User: My nanobody covers a surface of helices, strands and loops on a pyridoxamine 5'-phosphate oxidase N-terminal domain-containing protein.

Target: MATLPEKVSSAWDNREAAIILTTVDAAGMPNSIYATCVSKYNEETLVVANNYFSKTLKNITAGSKGSILFITKEGKAYQVKGSIEYHTEGPIFTDMKSWNPVKHPGHAATALKIEEVYAGAEKLL

Starting binder: EVQLVESGGGLVQPGGSLRLSCAASGFWSISGGSIGWVRRAPGKGEELVAYIRPLVGLTWYADSVKGRFTISADISKNTAYLQMNSLRVEDTAVYYCARGGPGRSSRQGFDYWGQGTLVTVSS

Backbone model:
Amino acid sequence: MATLPEKVSSAWDNREAAIILTTVDAAGMPNSIYATCVSKYNEETLVVANNYFSKTLKNITAGSKGSILFITKEGKAYQVKGSIEYHTEGPIFTDMKSWNPVKHPGHAATALKIEEVYAGAEKLL
Amino acid sequence: EVQLVESGGGLVQPGGSLRLSCAASGFWSISGGSIGWVRRAPGKGEELVAYIRPLVGLTWYADSVKGRFTISADISKNTAYLQMNSLRVEDTAVYYCARGGPGRSSRQGFDYWGQGTLVTVSS
């Protein structure tokens, strides 16, 4: 399990609002969604709230790894890849409920456990 | 109006201890976000030293202070603390308390800053 490089953690705080979460099904078909209800839980974990997942949830339930692609306000792109944990209770879920807008259901906290980090084409981890 | 007021700085000899306090005032609660300590040494840039997410008790420390510094929070007093043990000359800096919203735990992500408290470690 890897820790975000400091420059990537700073880039996360300077990101455009929407990130892209990608998962894959058993046949290798990807599904990508835009998400704005996201946060960094700690330096090893990024969280996407499951407000309205459909195919993404199916892929997660089947054991998909995930990718989060984000871009900074200066136009620099980063990608974070790793395994996915799905939390309906516990500290990661509780934290998600504190920042997820109350108008959204917040069914679960989708935690990407960081394994690889890219700045554009360059692998940083 | 949100204000962060640091206290507890001073002059201490190497190997000594200090406890910094960061009292948050106004209607903002420290439980809802991230609060951290950033230090600036003469001739050096800013270094994020530690942060805490009081809601879930999550803490983080820079490698330079790990094992020597402990960050904590007392939600009932709306105050965060930095216990600094085994102080070294290189810990000499102005220490700023800062806060950000949930998941904002970098210098870029902090949006309110205190005035700073000076810590001098010298023989």
């Amino acid at each position: 399990m890897a820790t975000l490089p400091e420059k990537v953690s700073s880039a996360w705080d300077n990101r455009e609002a929407a990130i892209i979460l990608t998962t894959v099904d058993a046949a290798g078909m990807p599904n990508s969604i835009y998400a704005t209800c996201v946060s960094k839980y700690n330096e090893e974990t990024l969280v996407v709230a499951n407000n309205y997942f459909s195919k993404t949830l199916k892929n997660i339930t089947a054991g998909s790894k995930g990718s989060i692609l984000f871009i900074t306000k200066e136009g620099k792109a980063y990608q974070v890849k790793g395994s996915i944990e799905y939390h309906t209770e516990g500290p990661i879920f509780t934290d998600m409920k504190s920042w997820n807008p109350v108008k959204h259901p917040g069914h679960a906290a989708t935690a990407l456990k960081i394994e690889e980090v890219y700045a554009g084409a360059e692998k940083l981890l | 109006e949100v204000q962060l007021v640091e206290s507890g700085g001073g002059l201490v000899q190497p190997g000594g201890s200090l406890r910094l306090s960061c009292a948050a005032s106004g209607f903002w609660s420290i439980s809802g976000g991230s609060i951290g300590w950033v230090r600036r040494a003469p001739g050096k840039g800013e270094e994020l030293v530690a942060y805490i997410r009081p809601l879930v008790g999550l803490t983080w420390y820079a490698d330079s202070v790990k094992g020597r510094f402990t960050i904590s929070a007392d939600i009932s007093k709306n105050t965060a603390y930095l216990q600094m043990n085994s102080l070294r000359v290189e810990d000499t800096a102005v220490y700023y308390c800062a806060r950000g919203g949930p998941g904002r735990s970098s210098r870029q992500g902090f949006d309110y800053w205190g005035q700073g408290t000076l810590v001098t470690v010298s023989s």

Reply: That surface mixes charged, polar and aromatic side chains. All structures and binding effects here are computed, not measured. Numbering is sequential along each chain, and each variant is compared with the baseline, the best design so far.

User: Binder G109, in CDR3, grazes target D13. How would G109R change engagement?

Reply: It weakens predicted engagement. The variant has no reliable pose, but arginine may be too bulky here.

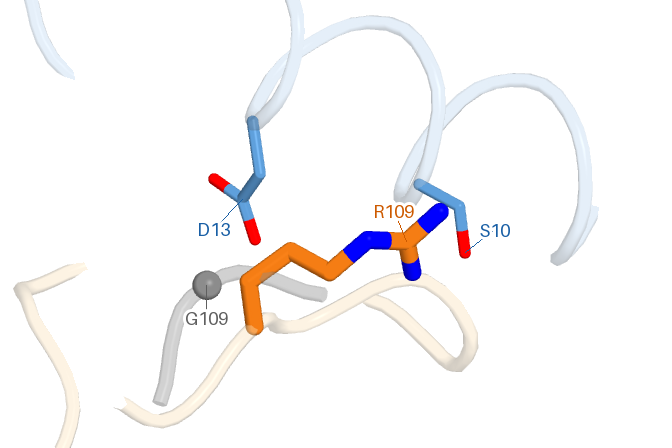
G109R on the baseline pose near target S10 and D13, with the old side chain gray, the new one orange and target residues blue. The close-ups each come from a single predicted structure, whose polar contacts are dashed; a bond that most other predictions lack is treated as absent in the text.

User: Binder L58, in CDR2, rests against target Y41 and N42. Does binding rise after L58Q?

Reply: No, predicted binding falls. Glutamine's contacts are uncertain; its polar amide probably suits the tyrosine ring less than leucine does.

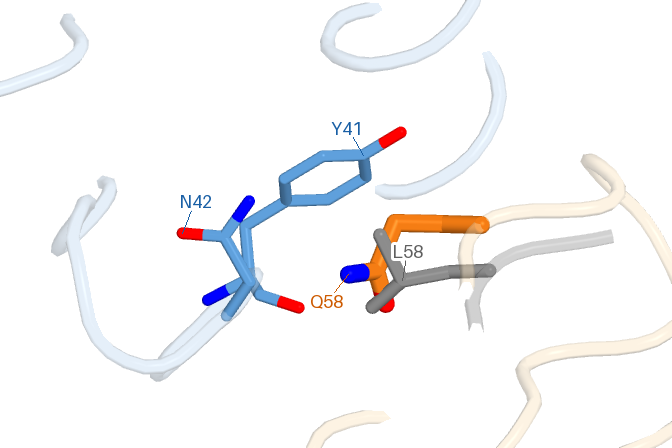
L58Q beside target Y41 and N42.

User: Binder Q108, in CDR3, lies against target N14. Rate Q108R as a replacement.

Reply: Beneficial, the predictions say, so it enters the baseline. Arginine keeps that packing, hydrogen-bonds to N14 and forms a salt bridge with target E74. Its reach and positive charge probably help.

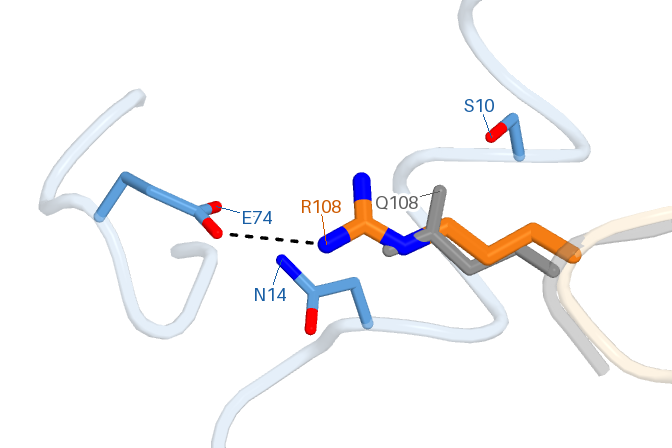
Q108R with target S10, N14 and E74.

User: Binder L55, in CDR2, brushes target T94, D95 and S98. What would L55Q do to engagement?

Reply: It greatly weakens modelled engagement, leaving the binder's placement uncertain. Such light contacts hardly explain the loss, though leucine may support the loop's shape.

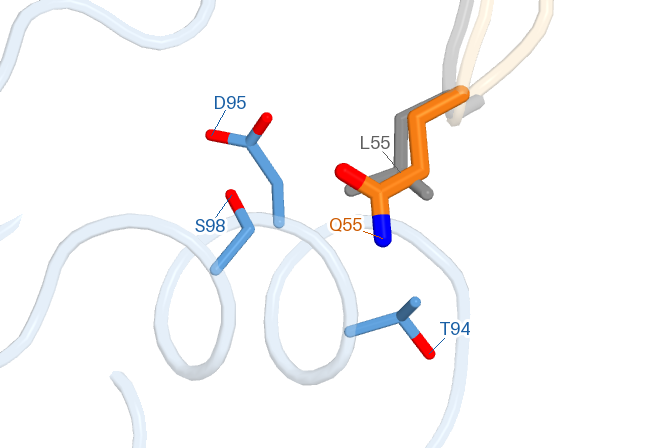
L55Q on the baseline pose, with target T94, D95 and S98.

User: Binder Y51, in CDR2, hydrogen-bonds to target E43. Determine whether binding rises after Y51L.

Reply: No, computed binding falls sharply, and no dependable pose emerges. Leucine lacks tyrosine's hydroxyl and reach, so that bond is presumably lost.

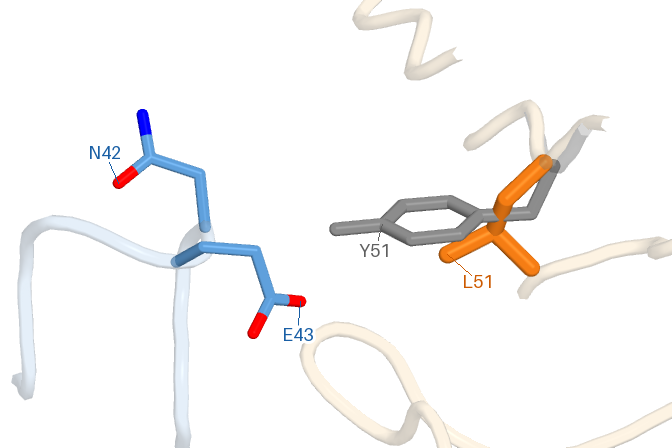
Y51L on the baseline pose, with target N42 and E43.

User: Binder P102, in CDR3, sits against target W99, and its backbone hydrogen-bonds to target S39. How does P102T rate?

Reply: Very harmful, by prediction. The new contacts are unresolved, but proline's ring probably both fits the tryptophan and holds the backbone in position.

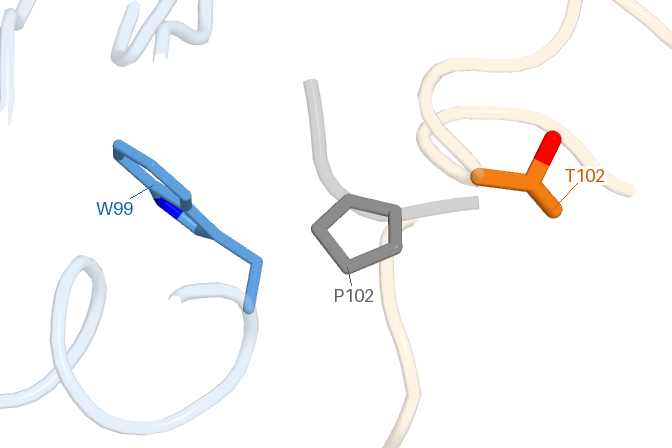
P102T on the baseline pose, with target W99.

User: Binder S106, in CDR3, hydrogen-bonds to target D13. How would S106G affect engagement?

Reply: Predicted engagement is far weaker, with no clear binding arrangement. Glycine removes the hydroxyl and may also loosen the loop.

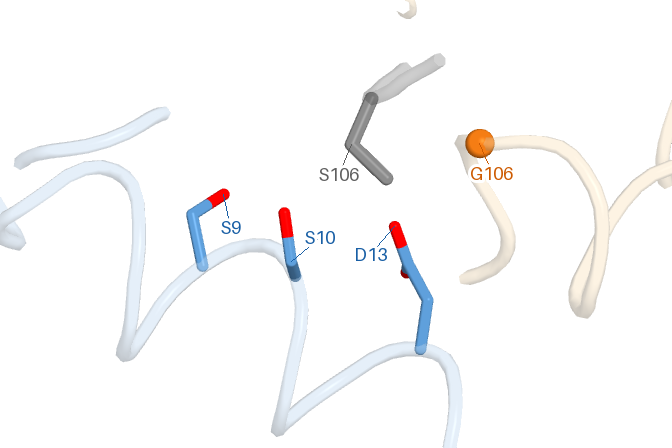
S106G near target S9, S10 and D13.

User: Binder R108 packs and hydrogen-bonds with target N14 and pairs with target E74. Does binding rise after R108E?

Reply: No, it is predicted to fall, so arginine stays. Glutamate trades those contacts for packing and a hydrogen bond with target S10. Repulsion from E74 plausibly turns it away.

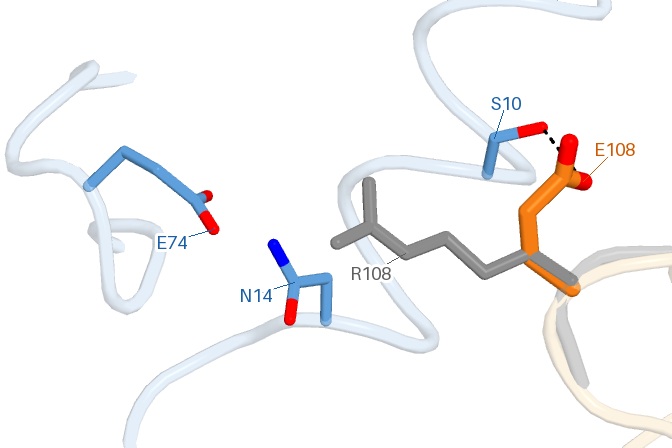
R108E with target S10, N14 and E74.

User: Binder F110, in CDR3, has no consistent contact with the target. Rate F110R.

Reply: It is expected to be very harmful, and the binder cannot be placed reliably. Target contacts do not explain this; phenylalanine may brace CDR3 from within.

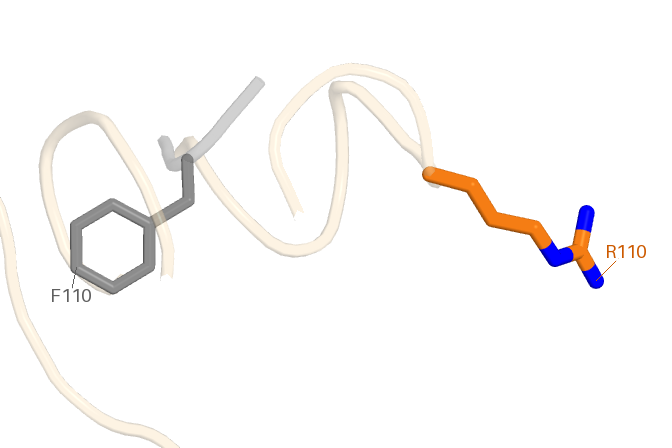
F110R on the baseline pose, with no target residue close enough to draw.

User: Binder G33, in CDR1, also lacks a lasting target contact. How would G33Y change engagement?

Reply: It strengthens predicted engagement and joins Q108R in the baseline. Tyrosine finds no regular target partner either, so contacts leave the gain unexplained. It might steady the neighbouring loops.

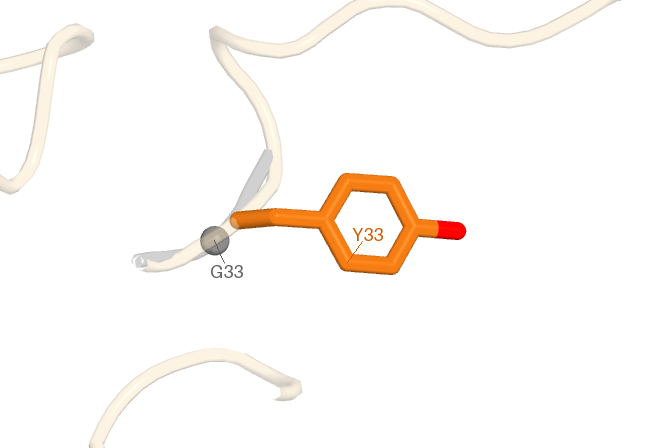
G33Y, with no target residue close enough to draw.

User: Binder G109 still only skims target D13. Determine whether binding rises after G109F.

Reply: No, modelled binding drops steeply, without a trustworthy pose. Since arginine also loses here, the position probably needs glycine's small size or backbone freedom.

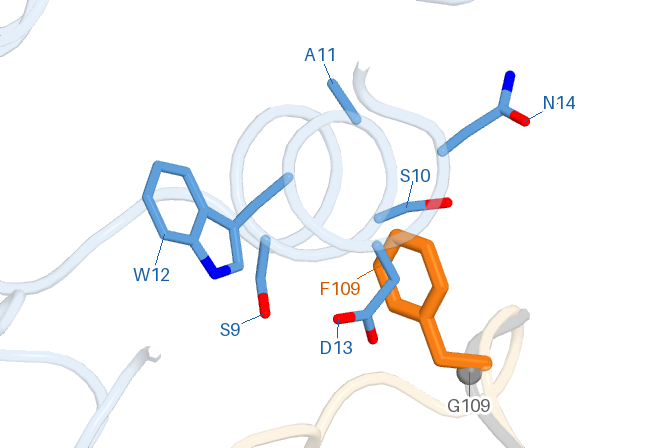
G109F on the baseline pose, with target residues S9 through N14.

User: Binder L55 now lightly touches target T94 and S98. How does L55D rate?

Reply: Very harmful in the predictions, with the pose left in doubt. Nearby target D95 might repel aspartate, but neutral glutamine also fares badly, so losing hydrophobic character is the likelier shared cause.

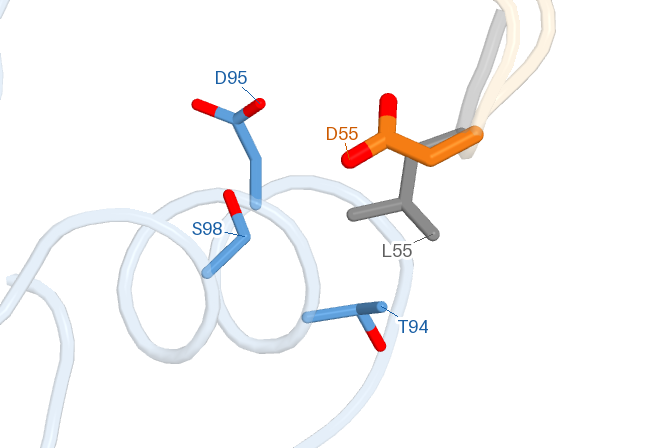
L55D on the baseline pose, with target T94, D95 and S98.

User: Binder R107, in CDR3, forms a salt bridge with target E6. What would R107W do to engagement?

Reply: It greatly weakens computed engagement. Tryptophan's contacts cannot be assigned; either the lost charge or the bulky ring could be responsible.

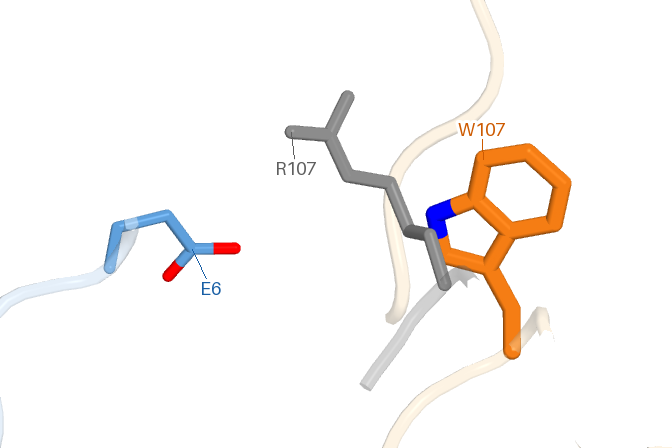
R107W near target E6.

User: Starting again from binder R107 paired with target E6, does binding rise after R107L?

Reply: Yes, predicted binding rises, and the baseline takes this replacement. Leucine has no persistent target contact. Elsewhere, binder R104 gains a salt bridge with target D13, while binder S106 loses a backbone hydrogen bond to it. The loop may settle differently. The E6 pairing appears dispensable, which points to size or shape as tryptophan's problem.

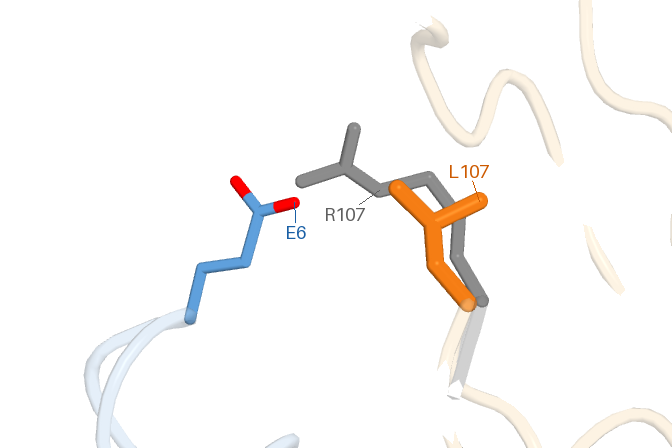
R107L near target E6.

User: Binder R53, in CDR2, makes a salt bridge with target D95 and a hydrogen bond to target S98. Rate R53F.

Reply: Very harmful to predicted binding. No convincing pose results, probably because phenylalanine can supply neither interaction.

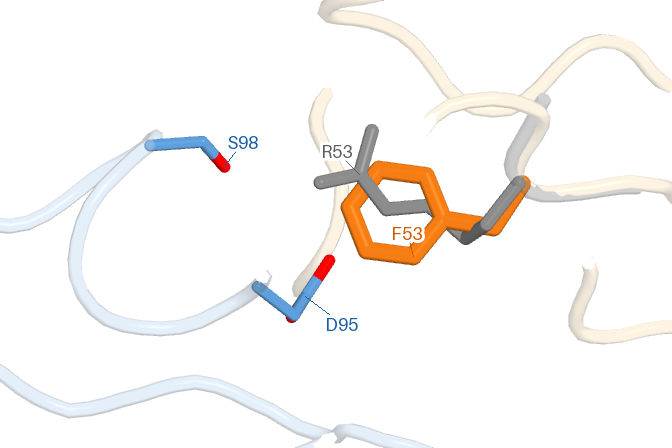
R53F on the baseline pose, with target D95 and S98.

User: Which design ranks highest, and what does this target want?

Reply: The variant carrying G33Y, R107L and Q108R is predicted to bind far better than the start, with moderate confidence in its interface.

Its sequence: EVQLVESGGGLVQPGGSLRLSCAASGFWSISGYSIGWVRRAPGKGEELVAYIRPLVGLTWYADSVKGRFTISADISKNTAYLQMNSLRVEDTAVYYCARGGPGRSSLRGFDYWGQGTLVTVSS

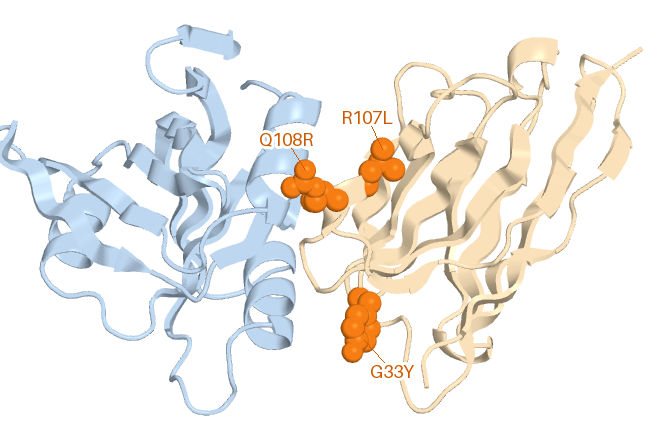
The final complex, with the target pale blue, the binder pale orange and side chains that differ from the start as orange spheres.

In the binder's CDR2, the predictions favor a hydrogen-bonding Y51 for target E43, a positive R53 for target D95 and S98, and a hydrophobic L58 against target Y41 and N42. Binder V56 and W60 add packing, though no variant tests them.

In CDR3, they favor a rigid P102 against target W99, the S106 hydroxyl for target D13, and a long, positive R108 at target N14, although its E74 salt bridge is absent from the final model. Binder R104, also untested, pairs with target D13 but lies near the like charge of target R15.

Where the binder makes little contact, they favor tyrosine at 33, leucine at 55 and 107, glycine at 109 and phenylalanine at 110. They disfavor polar replacements at 55 and 58, tryptophan at 107, negative charge at 108, bulk at 109 and arginine at 110.